# Designing a minibinder against an Oceanospirillales methyltransferase

The target is a methyltransferase from Oceanospirillales, or possibly one domain of it. Its site combines a hydrophobic surface (M138, W140, I143, L147, W194, I201, M204) with basic residues such as K146, R165 and R197. An 84-residue binder meets it through helices 1 and 3 and an acidic tail.

Target sequence: MVFKQQPQLGDWLPELRDWFDTELGQQLLLSERQLMDRLLPTMFGYHLVQISFDNRLDLARESSVRHQIQVNPMAELGLPDTAVIARNEELPFEHNSIDVVLLHHALDFAQSPHQVLREAARVLRPGGYLLNVGFNPMSWWGIYRKLKCNKETVPWQGHFISPQRMHDWLALLELTEVKVLSDYYRLPFEKESWRQRGRLIEAMTRRCSGQCGAFTLQVARKDVGGAAPVQPVRKARKLINLPLVEPTTRGARGRVSEEKN

Starting binder: DDEAFIYFIFRLFMVFAKFLRGPDKAKALKEAIKEIKDIAKEIAKHYKDDEDQKELKHLLLRVAKAVISVLKNYYNGDDDDDDD

Computed backbone of the complex, before any changes:
Amino acid sequence: MVFKQQPQLGDWLPELRDWFDTELGQQLLLSERQLMDRLLPTMFGYHLVQISFDNRLDLARESSVRHQIQVNPMAELGLPDTAVIARNEELPFEHNSIDVVLLHHALDFAQSPHQVLREAARVLRPGGYLLNVGFNPMSWWGIYRKLKCNKETVPWQGHFISPQRMHDWLALLELTEVKVLSDYYRLPFEKESWRQRGRLIEAMTRRCSGQCGAFTLQVARKDVGGAAPVQPVRKARKLINLPLVEPTTRGARGRVSEEKN
Amino acid sequence: DDEAFIYFIFRLFMVFAKFLRGPDKAKALKEAIKEIKDIAKEIAKHYKDDEDQKELKHLLLRVAKAVISVLKNYYNGDDDDDDD
Repeated sequence: MVFKQQPQLGDWLPELRDWFDTELGQQLLLSERQLMDRLLPTMFGYHLVQISFDNRLDLARESSVRHQIQVNPMAELGLPDTAVIARNEELPFEHNSIDVVLLHHALDFAQSPHQVLREAARVLRPGGYLLNVGFNPMSWWGIYRKLKCNKETVPWQGHFISPQRMHDWLALLELTEVKVLSDYYRLPFEKESWRQRGRLIEAMTRRCSGQCGAFTLQVARKDVGGAAPVQPVRKARKLINLPLVEPTTRGARGRVSEEKN
Repeated sequence: DDEAFIYFIFRLFMVFAKFLRGPDKAKALKEAIKEIKDIAKEIAKHYKDDEDQKELKHLLLRVAKAVISVLKNYYNGDDDDDDD
């Protein structure tokens, strides 16, 4: 269900996918995936939701979470069988039901980034993790964006949401930032002659930067109301929640109250 | 030449990076703008009579302006200039 005044997909989404198919876009995506591949294995649970500009990408490939759901605004060829059709501003999940939410350039091109983030926070269980990846305005890419006269081209027409503003938004939603990373220092010059200068600038920026890469990745954990750290009770709750897999594994456990199969 | 261009880009970036680390953003913004304007004067002086590198001079001055714009937008809480 897509409302005209708040579409997740604007006319620019096909252009954004084409841009990510360029050498520059592919190298950016590779840098993003390297961080996600390192972080996702440390986030455990039963359910992961992926929201991306291109949900055909297996962005959570290194996650141990078996049930991975992609939320896409419309049916399209190439989507995984696990994809669901919904607006990012109104997710089709109960509150506190998802262990990991991955937002991959989902806020950058949303008409209402706050609402997308609020929905992500709503469906995330206490103690669950949110990963957000977006373009960083406090970078050479943010500076380059200011240099361009025509912002009608992707990715420059998207929202570049600062890490400081993301921090504030997450805090208002009772999510605590665990980690903030930034990477990818290649400059987005269009001319080949500028790539040589770009490599020198990239080297300098990498040495001086903690937060000045082309993208920022935030890892946040949803606050738990005075809860203790990781608990053995979670294993017991996990068993109770296994009704999703119960028809396939019920006979193995023998626990009768909620286990069935 | 490319060495001077890289030097000035580095100078502008160092001001930018220093701003991001500073605890008092209002003071840091004033200092950063002053430093960037001083760098812009140095750029203009360095390329004053260099007709062969006029394009690099123009680009460096535009970068300096863009850096100021990015810092001001950060301080004002405006992530998108076209949000009107």

All structures and binding outcomes here are computer predictions, not measurements. Each round tests a swap in the binder against the baseline, the best design so far.

## Round 1: A66L

With A66L, predicted binding weakens sharply. In helix 3, A66 rests against the target's L147. Leucine also reaches K146, but binder S69 loses that residue and binder F16 loses target I143. The larger side chain probably crowds a close fit.

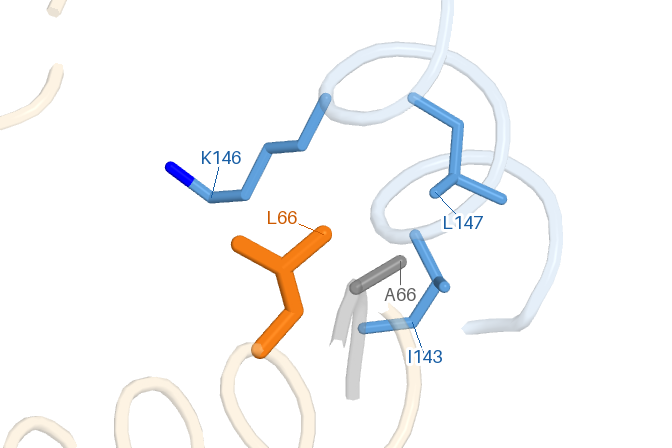
A66L beside target I143, K146 and L147, with the old side chain gray, the new one orange and target residues blue. Dashes in these pictures mark polar contacts in a single prediction; a bond that most other predictions lack is treated as absent in the text.

## Round 2: D82I

Carrying D82I, the binder is essentially unchanged in predicted binding. This tail aspartate only grazes target K151, whereas isoleucine settles against target F3, H159, I161 and W169. Binder D79 loses target I161 and D80 its hydrogen bond to H159, perhaps offsetting the gain. D82 stays.

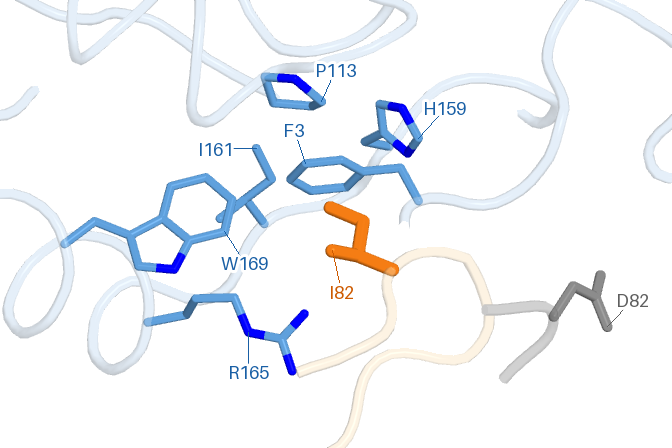
D82I near target F3, H159, I161 and W169, with the old binder laid onto the new pose.

## Round 3: I9Y

The modelled interaction of the I9Y variant loses much of the baseline's strength. Both side chains lie against target W140 and I201 from helix 1, though some tail contacts disappear. A bulky ring with a polar hydroxyl may fit this hydrophobic spot poorly.

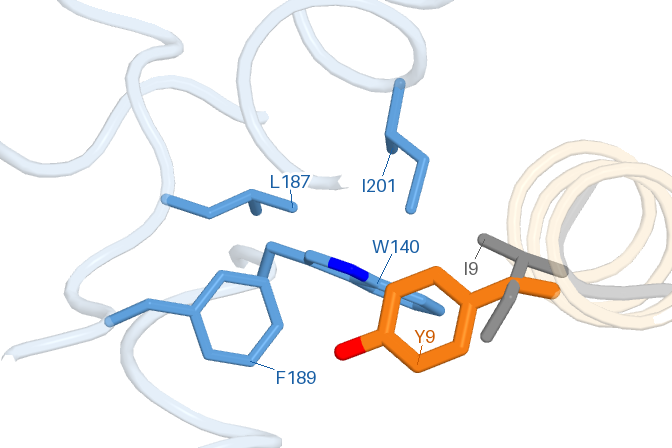
I9Y among target W140, L187, F189 and I201.

## Round 4: D84N

D84N is expected to leave the binder about as able to bind. Neither residue makes a lasting target contact at the tail's tip, so the charge seems dispensable. The baseline stands.

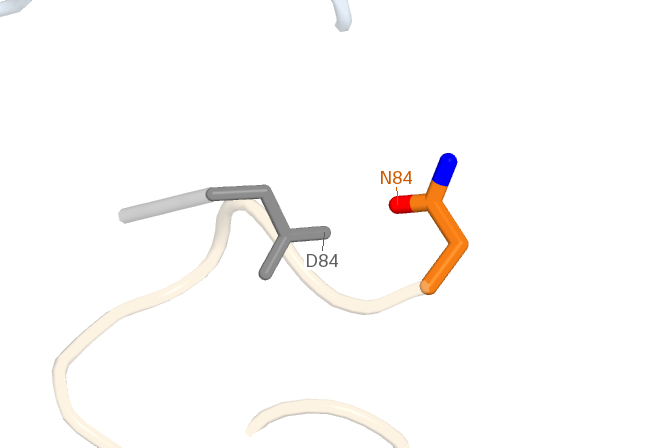
D84N, with the old binder laid onto the new pose and no target residue close enough to draw.

## Round 5: M14E

With M14E, computed binding holds roughly steady. The helix 1 methionine just brushes target C208, and glutamate finds no stable partner. This marginal position apparently tolerates a charge, but the swap is not kept.

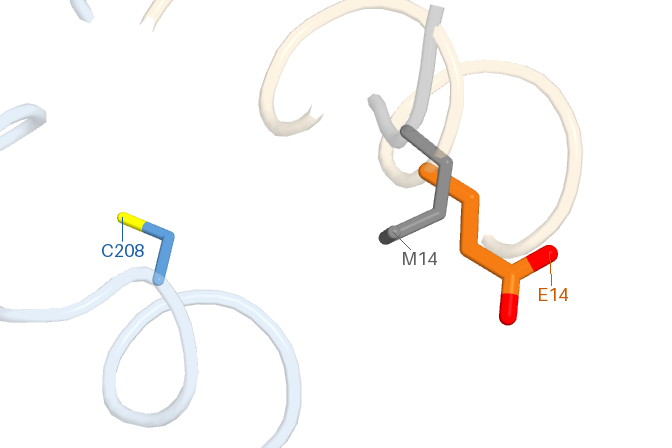
M14E beside target C208.

## Round 6: F5I

Carrying F5I, the binder is modelled as binding much like the baseline. In helix 1, F5 leans on target W194 and R197, while isoleucine only skims R197. A new salt bridge from binder D78 to target R145 might compensate, although other tail contacts go. F5 remains.

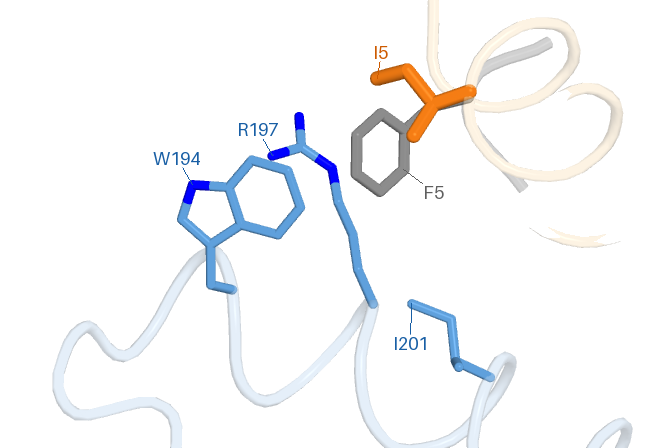
F5I near target W194, R197 and I201.

## Round 7: V67P

The V67P variant's predicted interaction is far weaker than the baseline's. V67 touches target I143, but with proline no reliable bound arrangement emerges. Proline lacks the amide hydrogen needed for helical hydrogen bonding, so it plausibly disrupts helix 3.

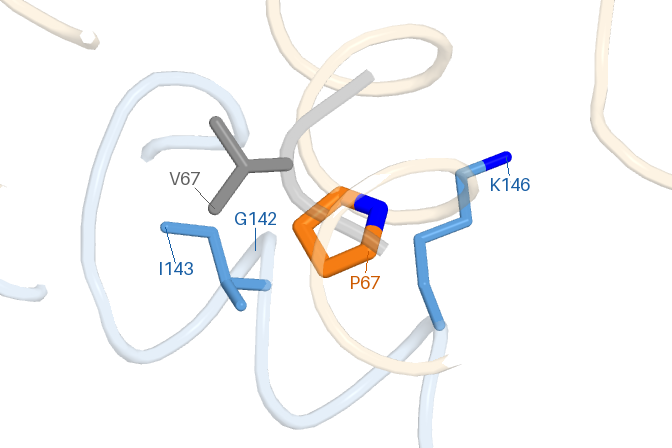
V67P near target G142, I143 and K146, with the variant laid onto the earlier design's pose.

## Round 8: L56D

L56D is predicted to leave the binder better able to bind. The helix 3 leucine lies against target W194, whereas aspartate forms a salt bridge with R197. Pairing with that positive charge appears worth more than the hydrophobic contact. This variant becomes the baseline.

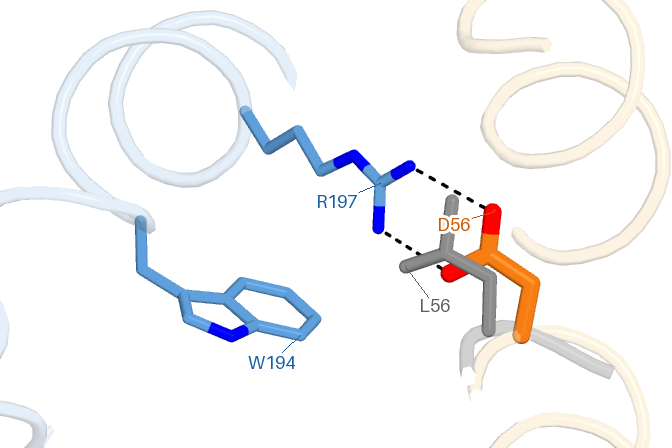
L56D beside target W194 and R197.

## Round 9: F5V

With F5V, modelled binding weakens. Valine still touches target W194 and R197, while binder D80 loses a hydrogen bond to the target's F160 backbone. Valine may cover too little surface, though isoleucine, only a little larger, was tolerated on the earlier baseline.

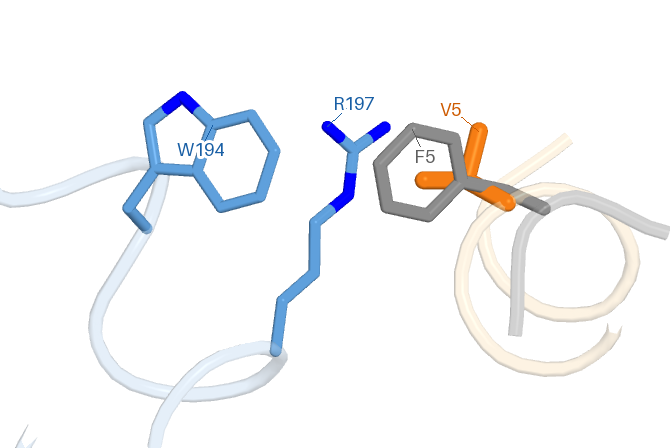
F5V beside target W194 and R197.

## Round 10: I6Q

Carrying I6Q, the binder is impaired in predicted binding. From helix 1, I6 nestles against target R197, L200 and I201. Glutamine keeps L200 and hydrogen-bonds to the R197 backbone, but loses I201. That polar bond seemingly cannot repay the lost hydrophobic packing.

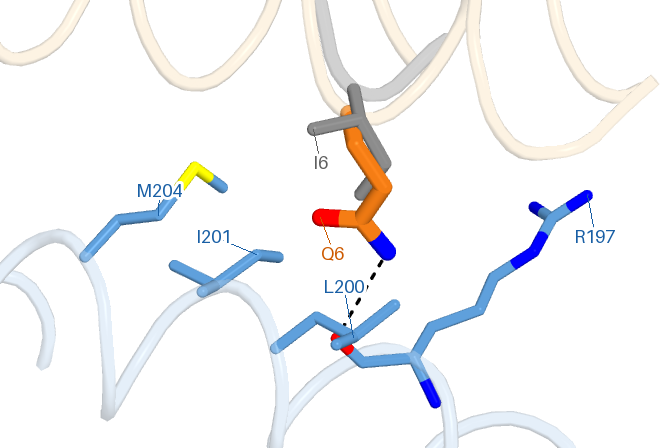
I6Q among target R197, L200, I201 and M204.

## Round 11: D56I

The D56I variant's computed interaction loses strength against the baseline. Isoleucine gives up the salt bridge to target R197 and gains no steady contact in return. This supports the inference that charge is what helps here, and D56 stays.

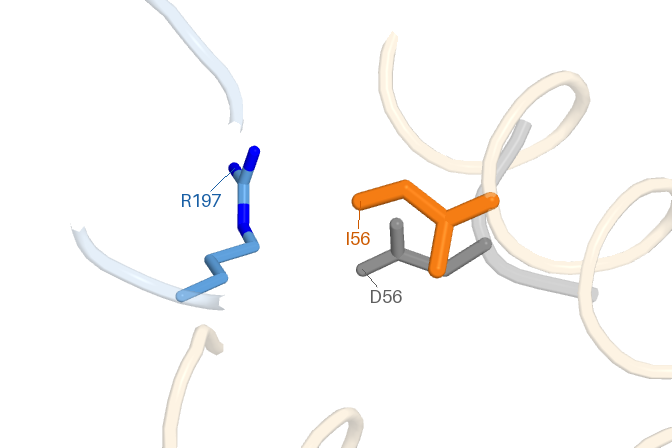
D56I beside target R197.

## Round 12: F5Y

F5Y is expected to leave the binder much less able to bind. Tyrosine meets target W194 and R197 just as phenylalanine does, so the contacts do not explain the drop. The added hydroxyl may be poorly accommodated.

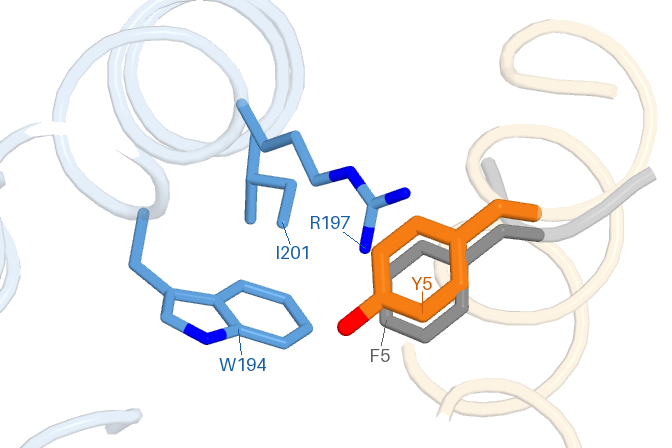
F5Y near target W194, R197 and I201.

## Round 13: R62Y

With R62Y, predicted binding declines. From helix 3, R62 hydrogen-bonds to the backbone of target L147, a residue tyrosine scarcely reaches. Tail contacts with target H159 and R165 also lapse. Arginine's long, flexible hydrogen-bond donor probably suits this backbone better than a rigid ring.

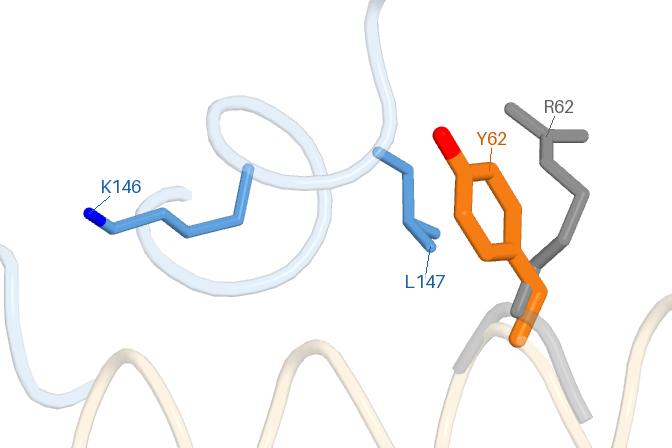
R62Y beside target K146 and L147.

## Round 14: Y74F

Carrying Y74F, the binder roughly matches the baseline in computed binding. Both helix 3 rings contact target M138 and Q164, suggesting the hydroxyl matters little. F74 adds a backbone hydrogen bond to target S162, while the tail loses contacts with H159 and R165. Y74 is retained.

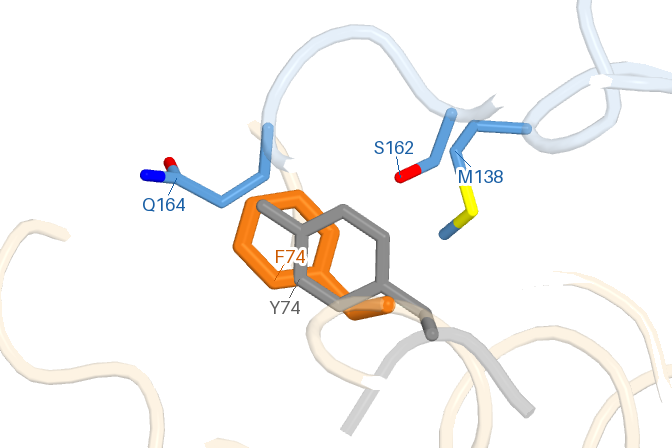
Y74F among target M138, S162 and Q164.

## Round 15: F16M

The F16M variant's predicted interaction gains strength over the baseline. Both side chains touch target M138, S139, I143 and C212 from helix 1. Elsewhere, binder F10, F19 and R62 gain packing against target T205, M138 and L147, respectively. Flexible methionine may let the helices settle closer, and the swap is kept.

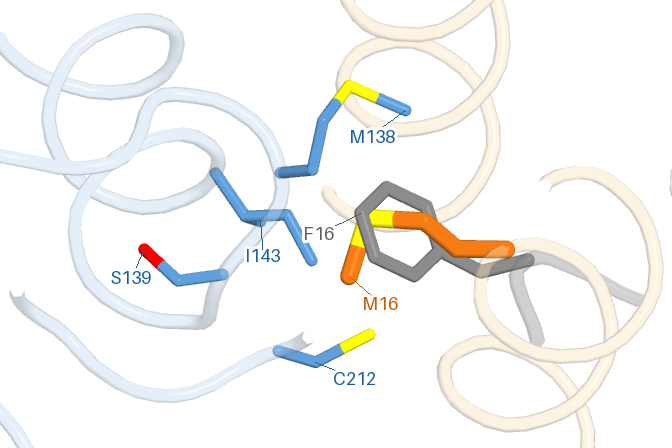
F16M among target M138, S139, I143 and C212.

## The final design

The best design carries L56D and F16M. It is predicted to bind better than the starting binder, with a confidently modelled interface.

Final binder: DDEAFIYFIFRLFMVMAKFLRGPDKAKALKEAIKEIKDIAKEIAKHYKDDEDQKEDKHLLLRVAKAVISVLKNYYNGDDDDDDD

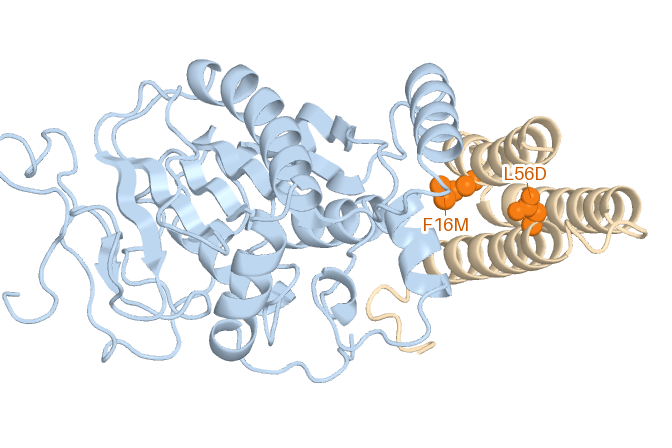
The final complex, with the target pale blue, the binder pale orange and the side chains that differ from the start as orange spheres.

## What this target wants from a binder

The predictions favor a closely fitted hydrophobic face on helix 1: phenylalanine at binder position 5 (isoleucine was tolerated), isoleucine at 6 and 9, and methionine at 16. F10 and F13 also line this face but were not varied.

On helix 3, they favor aspartate at 56 to pair with target R197, arginine at 62 to reach the target's L147 backbone, a small residue at 66 and valine at 67. Position 74 accepts either ring tested. Binder positions 14, 82 and 84 appear permissive, and tail contacts often vanish without a predicted penalty.

The predictions disfavor tyrosine at 5, 9 or 62, valine at 5, glutamine at 6, leucine or isoleucine at 56, added bulk at 66 and proline at 67.